Side-chain changes in a nanobody designed against an FtsK gamma domain-containing protein

The target was an FtsK gamma domain-containing protein from Micrococcaceae.

Target sequence: MLSDEDRDLLLQATELVVTTQFGSTPMLQRKLDLSYAQAERIMQVLESHQVVGSAQEPRPREVMVSVDRLASVLDRLKGEGGAP

Starting nanobody, numbered sequentially along the chain: QVQLVESGGGLVQPGGSLRLSCAASGFDFDGQWMNWVRQPPGKGLEWVSDILPLTGVPTYADSVEGRFTIIRDNDKKMVYLQMTSLKTEDTAVYYCARGPVIFEGGHYIGNLDYEGQGTQVTVSS

In silico complex, binder last:
């Protein structure tokens, strides 16, 4: 069973990248108080869910979800996070 | 018409507390990233805090972390800034603003919309 912190973190990262349309690992670090490794791991999970594109260092990842789809994506991630 | 109306400022002694309020209207407040920014006397705007619209994650400038708390109330269309342990360096006009903020390279990048007159906070020993 995933902890509430792990679940909240994934949803928080999703909202952050979608609302900004800026798929930046350093931004996740700053806003969510994460190490680079933690933030990059979250970005890889978001990539697997088609929220962001592949890594393009030093450029930010493409954000694959528009702002008006944010609520539905968050709902989808809540459902998928429990039963892969 | 978009309106952001700040209130709650005043004169306080160091160590005191204040709660600022921002009443919002004319836009989809529930889906909007909200911020507090401030302008100290004779200086430029300084970002203070923001809060995400859906998850409610707050973020703070280093200078205020631990002392200020940003709160949103979507039912009332209000954003608050609870300030404690106030210092003279907190003296400024405070504005609420909407819009996302990208933080990269040690500075924020964003097109924040702030339209109110702000509210004056003066911390004087």
């Amino acid at each position: 069973m995933l902890s509430d912190e792990d679940r909240d973190l994934l949803l928080q990262a999703t909202e952050l990248v979608v609302t900004t349309q800026f798929g930046s690992t350093p931004m996740l670090q700053r806003k969510l108080d994460l190490s680079y490794a933690q933030a990059e791991r979250i970005m890889q999970v978001l990539e697997s869910h088609q929220v962001v594109g592949s890594a393009q260092e030093p450029r930010p990842r493409e954000v694959m979800v528009s702002v008006d789809r944010l609520a539905s994506v968050l709902d989808r991630l809540k459902g998928e996070g429990g039963a892969p | 018409q978009v309106q952001l109306v700040e209130s709650g400022g005043g004169l306080v002694q160091p160590g005191g507390s204040l709660r600022l309020s921002c009443a919002a209207s004319g836009f989809d407040f529930d889906g909007q990233w909200m911020n507090w920014v401030r302008q100290p006397p004779g200086k430029g705007l300084e970002w203070v805090s923001d809060i995400l619209p859906l998850t409610g994650v707050p973020t703070y400038a280093d200078s205020v972390e631990g002392r200020f708390t940003i709160i949103r109330d979507n039912d009332k269309k209000m954003v608050y800034l609870q300030m404690t342990s106030l210092k003279t360096e907190d003296t400024a006009v405070y504005y609420c603003a909407r819009g996302p903020v990208i933080f990269e390279g040690g500075h924020y990048i964003g097109n924040l919309d702030y339209e109110g007159q702000g509210t004056q906070v003066t911390v004087s020993s």

Nothing here was measured in an experiment: the structures and the effects on binding were all predicted by computation.

The first step, P53H, was predicted to diminish binding relative to the starting nanobody, which remained the parent. The binder's proline had rested against target E15, whereas the histidine variant could not be placed on the target with confidence. Histidine is larger than proline and leaves the backbone freer, so either crowding or a change in loop shape may have been responsible.

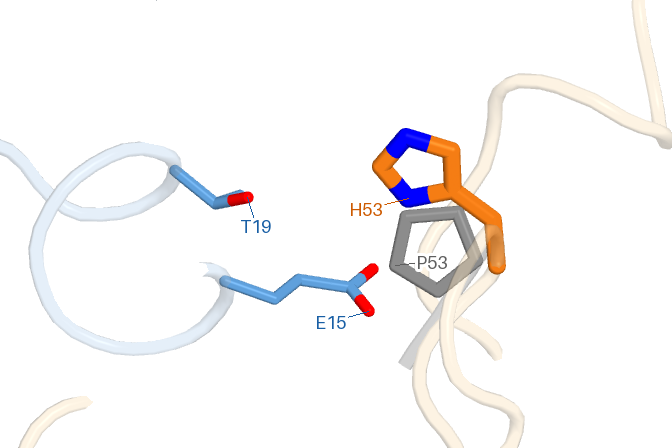
P53H beside target E15 and T19, with the old side chain in gray, the new one in orange and target residues in blue. Each close-up shows one of several predicted models, with close polar atoms joined by dashes; the text counts only contacts that most of the models share.

With P58I+F103Y, the modelled interaction got stronger, and this design became the parent. Binder P58 had made no lasting contact with the target, and isoleucine only grazed target K31. Tyrosine at 103 lay against target R30 as phenylalanine had, while binder P53 lost its contact with target E15. These small differences did not explain the gain, and the step could not show which change produced it.

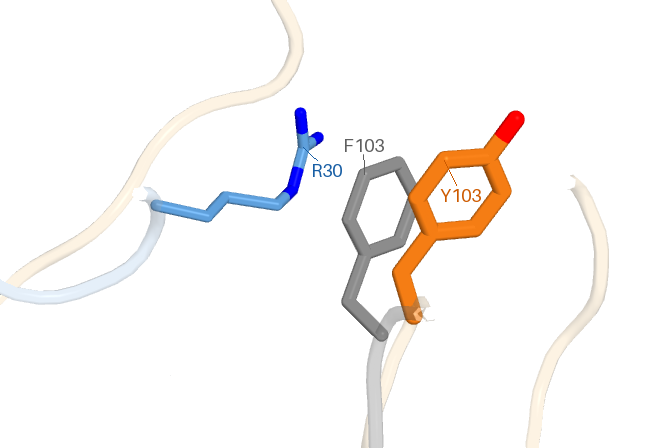
F103Y next to target R30.

T55Q left predicted binding about the same and was not kept. Like threonine, glutamine sat against target L11, Q12 and E15 and preserved the backbone hydrogen bond to E15. The side-chain hydrogen bond to E15 disappeared, while elsewhere binder D62 gained a salt bridge to target R30. Either the threonine hydroxyl was dispensable or its loss was offset.

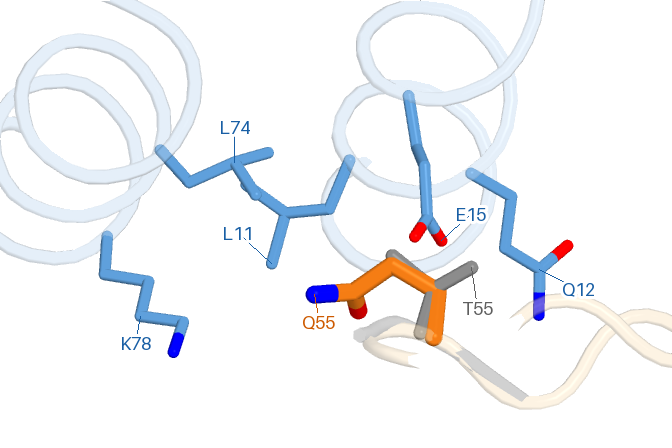
T55Q among target L11, Q12, E15, L74 and K78.

The T55S+T59I variant was predicted to bind far worse, so the parent stayed. Binder T55 had fitted against target L11, Q12 and E15, and binder T59 against target K31, but the variant had no reliable bound position. Serine keeps a hydroxyl and gives up a methyl group, while isoleucine replaces a hydroxyl with hydrocarbon bulk near the target lysine. Either change, or the combination, could have caused the loss.

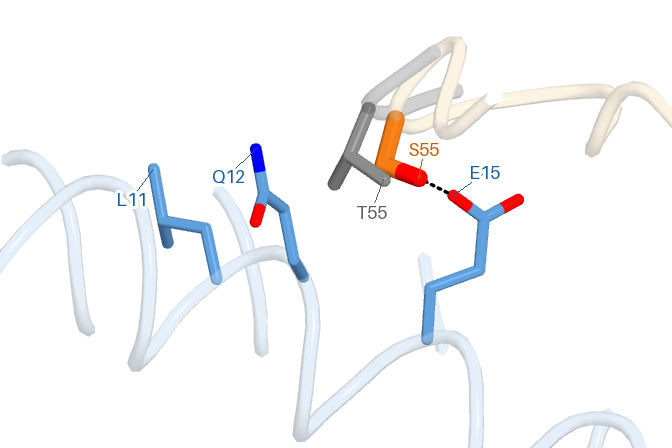
T55S with target L11, Q12 and E15.

Next came L52F+T55H, which made the modelled interaction weaker and was dropped. Phenylalanine at 52 touched target E15 and L16, as leucine had. Histidine at 55 still met target L11 and Q12 and hydrogen-bonded to E15, but its packing shifted from E15 to target L74, and binder L54 lost its own contact with L74. The larger rings may have crowded this loop, though their separate effects were not resolved.

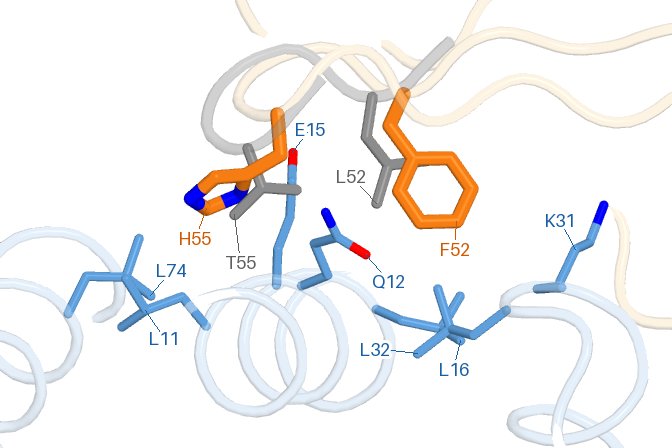
L52F+T55H with target L11, Q12, E15, L16, K31, L32 and L74.

Y103E made little difference to predicted binding, and the tyrosine was retained. Its ring had leaned on target R30, whereas glutamate found no stable partner on the target. An acidic side chain near an arginine might be expected to form a salt bridge, but none appeared. In this parent, giving up the ring's contact apparently cost little.

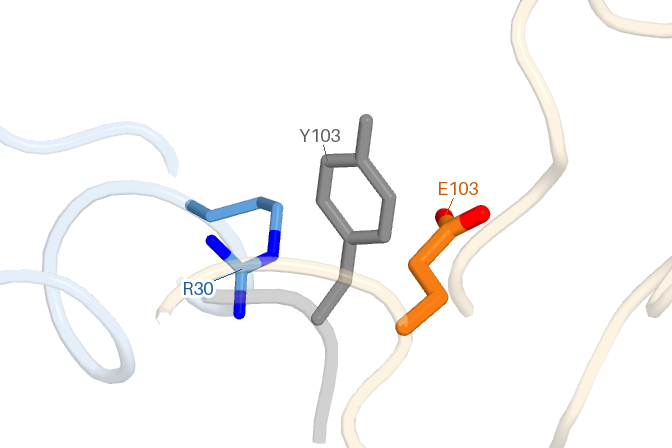
Y103E and target R30.

L52N was predicted to diminish binding sharply and was discarded. The binder's leucine had nestled against target E15 and L16, and with asparagine no dependable arrangement of the complex emerged. Asparagine is close to leucine in size but polar, which suggested that this site needed a nonpolar surface against target L16 and the hydrocarbon part of E15.

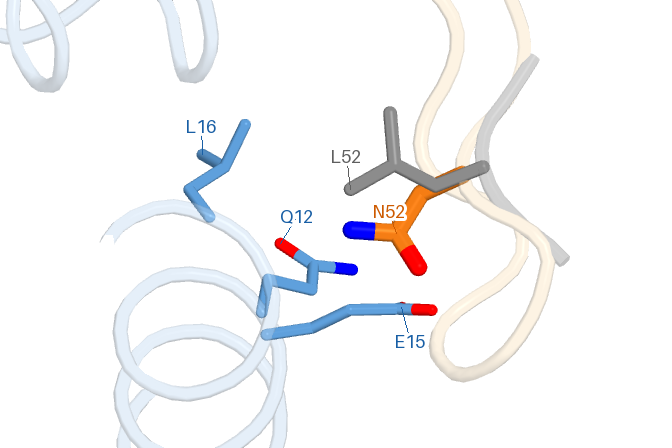
L52N laid onto the parent's pose, with target Q12, E15 and L16.

G110M was predicted to boost binding and was carried into the new parent. Neither glycine nor methionine at this position made sustained contact with the target. The differences lay elsewhere: binder D62 formed a salt bridge with target R30, binder Y108 hydrogen-bonded to the same arginine, and binder Y103 reached target M27. The effect therefore seemed indirect. Replacing a flexible glycine may have steadied the nanobody's long third binding loop in a shape that suited this target helix.

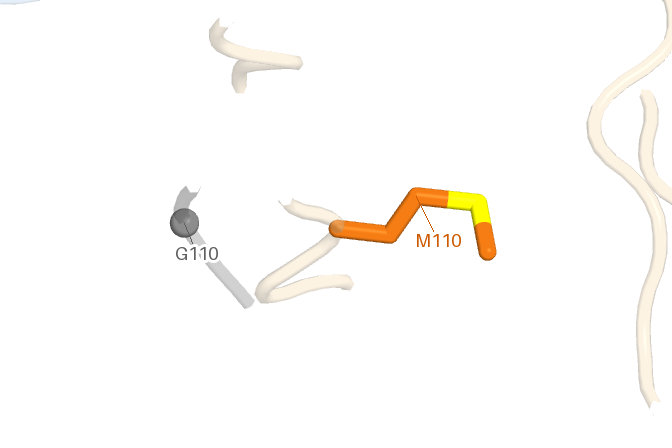
G110M with the earlier binder laid onto the new pose and no target residue near enough to be drawn.

After W33H, the modelled interaction was essentially unchanged, and the parent was kept. The binder's tryptophan had covered target L16, T19 and T20, while histidine merely brushed T19. In exchange, binder P100 met target T20, binder V101 made a backbone hydrogen bond to target K31, and binder I102 reached target M27. The smaller ring may have let the long loop settle closer, roughly making up for the lost tryptophan surface.

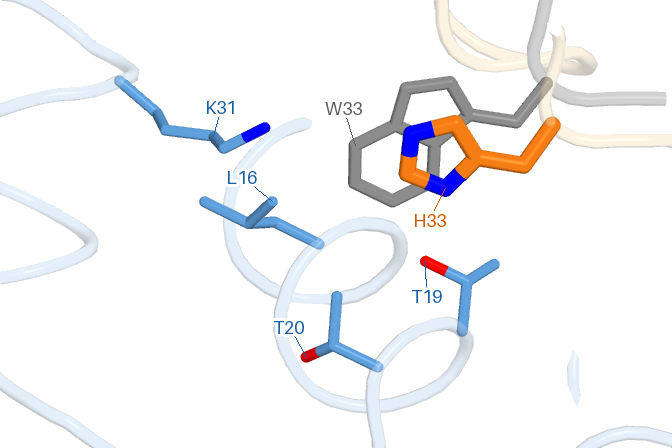
W33H near target L16, T19, T20 and K31.

The nanobody carrying L52K was predicted to bind much worse and was set aside. Where leucine had fitted against target E15 and L16, lysine left the binder without a trustworthy placement. The possibility of pairing with the negative charge of E15 evidently did not rescue it. As with asparagine, the likely problem was a polar group in a site suited to hydrocarbon, and nearby target K31 may have added repulsion.

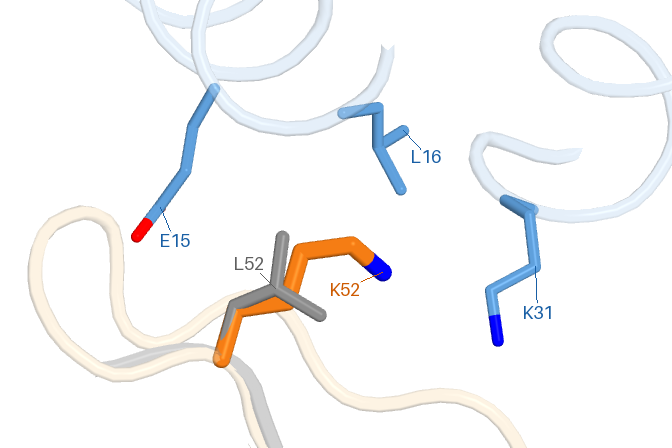
L52K laid onto the parent's pose, with target E15, L16 and K31.

G31S had no appreciable effect on predicted binding and was not adopted. Position 31 of the binder had no regular contact with the target as either glycine or serine, so the added hydroxyl presumably had nothing to engage.

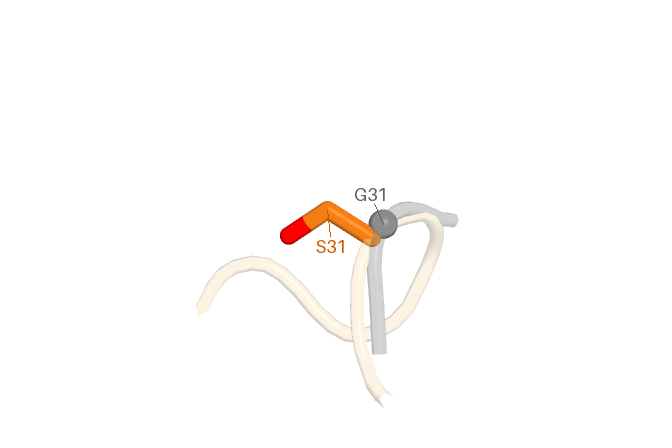
G31S, with no target residue close enough to be drawn.

The D30S variant was predicted to bind about as well as the parent, which stayed in place. Neither aspartate nor serine at binder position 30 held on to the target, and the negative charge there seemed to matter little to the interface.

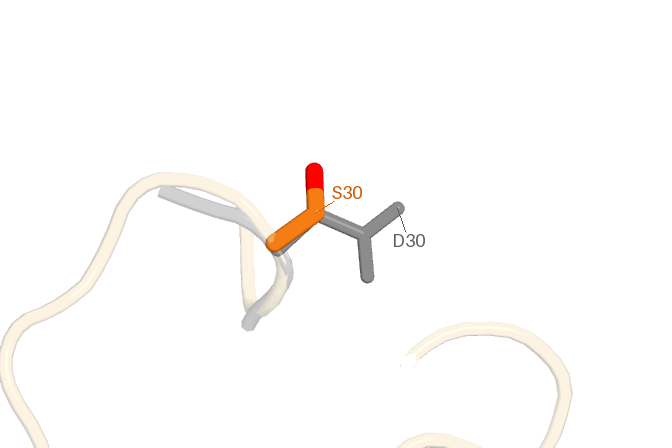
D30S, with no target residue within drawing range.

W33N made the modelled interaction stronger and gave a new parent. The broad contact of tryptophan with target L16, T19 and T20 was replaced by an asparagine that both touched T19 and hydrogen-bonded to it. Binder P100 gained contact with target T20, binder I102 with target M27, and the backbone of binder V101 bonded to target K31. Histidine had brought the same loop contacts without a net gain, so the hydrogen bond to T19 was the likeliest reason for the difference. A short amide could apparently make room for the loop while also pairing with the target threonine.

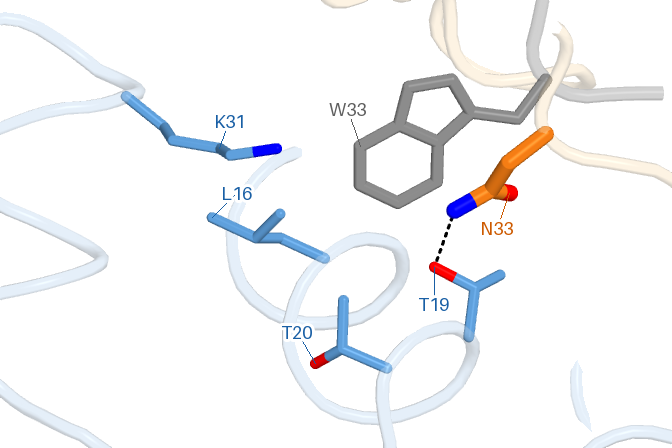
W33N near target L16, T19, T20 and K31.

Y103L was predicted to diminish binding, and tyrosine stayed. Leucine still lay against target M27 and R30, but binder V101 lost its backbone hydrogen bond to target K31, while binder Y60 gained one to target R30. The branched side chain may have shifted the long loop. A strict need for a ring could not be inferred, since glutamate had been tolerated here, although in an earlier parent that lacked the V101 bond.

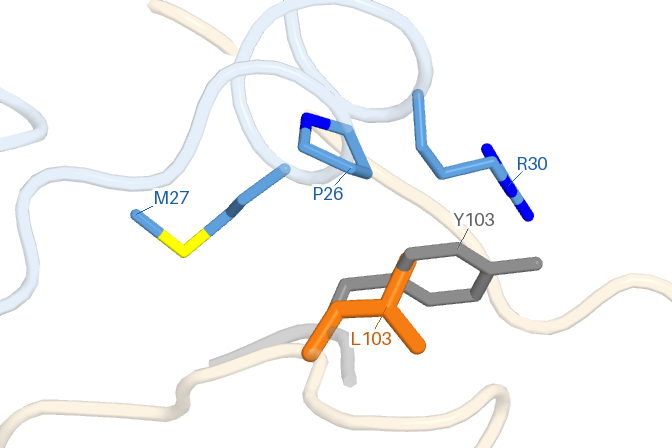
Y103L with target P26, M27 and R30.

With P100L, the modelled interaction got far weaker, and the change was rejected. Proline had sat against target T20, whereas leucine only skimmed T19 and T20. Binder N33 lost its hydrogen bond and packing with target T19, and binder P53 came away from target E15. A new hydrogen bond from binder T59 to the backbone of target K31 did not compensate. The compact, rigid proline probably shaped the loop and allowed N33 to reach its partner.

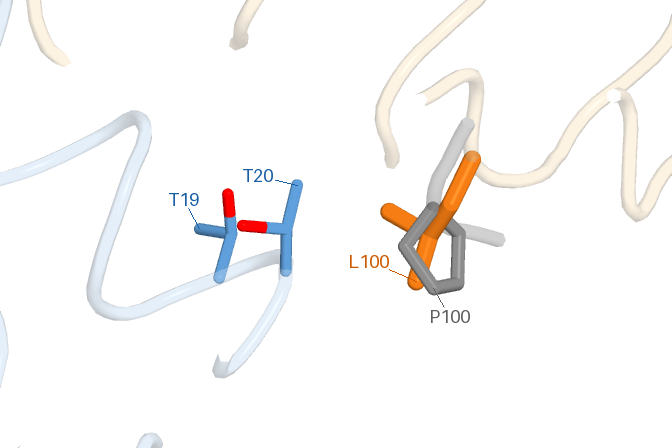
P100L beside target T19 and T20.

Y103F, a return to the starting residue, left the modelled interaction about level, so the parent kept tyrosine. Either ring rested on target M27 and R30, and the hydroxyl seemed to add little. This hinted that P58I had mattered in the earlier P58I+F103Y step, but the parent had since changed and P58I was never tried alone.

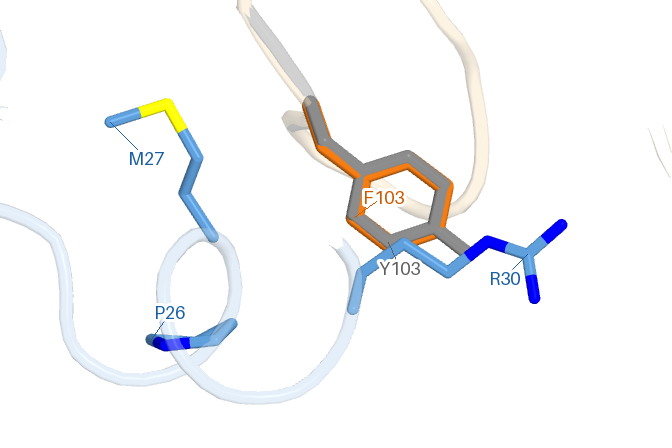
Y103F with target P26, M27 and R30.

The E104G variant was predicted to bind worse and was not carried forward. The binder's glutamate had lain against target F22, and glycine kept no contact there. Even a charged side chain can offer its methylene groups to an aromatic ring, so the loss may have reflected that missing surface, extra loop flexibility from glycine, or both.

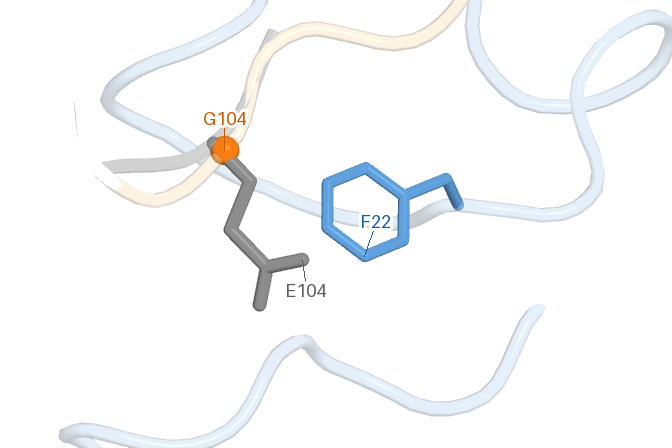
E104G next to target F22.

The best design overall was the starting nanobody with W33N+P58I+F103Y+G110M. It was predicted to bind far better than the start, with moderate confidence in the modelled interface.

Final sequence: QVQLVESGGGLVQPGGSLRLSCAASGFDFDGQNMNWVRQPPGKGLEWVSDILPLTGVITYADSVEGRFTIIRDNDKKMVYLQMTSLKTEDTAVYYCARGPVIYEGGHYIMNLDYEGQGTQVTVSS

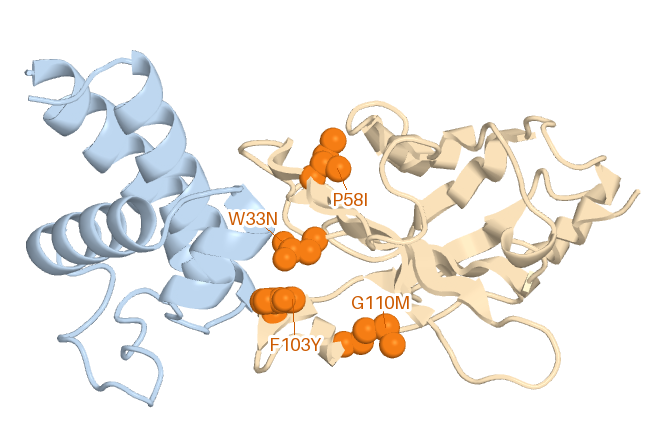
The whole final complex, with the target in pale blue, the binder in pale orange and the side chains that differ from the start as orange spheres.

Against the helical patch formed by target L11, Q12, E15, L16, L70 and L74, the predictions favored keeping binder L52, P53, L54 and T55. This stretch combined nonpolar packing with hydrogen bonds to target E15. Position 52 appeared to need a hydrophobic side chain, with leucine the best supported, and proline was preferred to histidine at 53. Position 55 accepted either threonine or glutamine.

Around target T19, T20, F22 and M27, the predictions favored a small hydrogen-bonding residue at binder position 33, ideally asparagine, with the long loop close by. That loop did best with proline at 100, tyrosine or phenylalanine at 103, a side chain at 104 able to reach target F22, and methionine over glycine at 110, away from the contact surface. Binder I102 supplied further nonpolar contact. Target R30 was met by binder D62 and Y108, and target K31 by binder D50 and the V101 backbone, although these partners, like L54 and I102, were never varied.

The changes to avoid, by these predictions, were a polar or charged residue at binder position 52, histidine at 53, leucine at 100 or 103, glycine at 104, and the combinations T55S+T59I and L52F+T55H.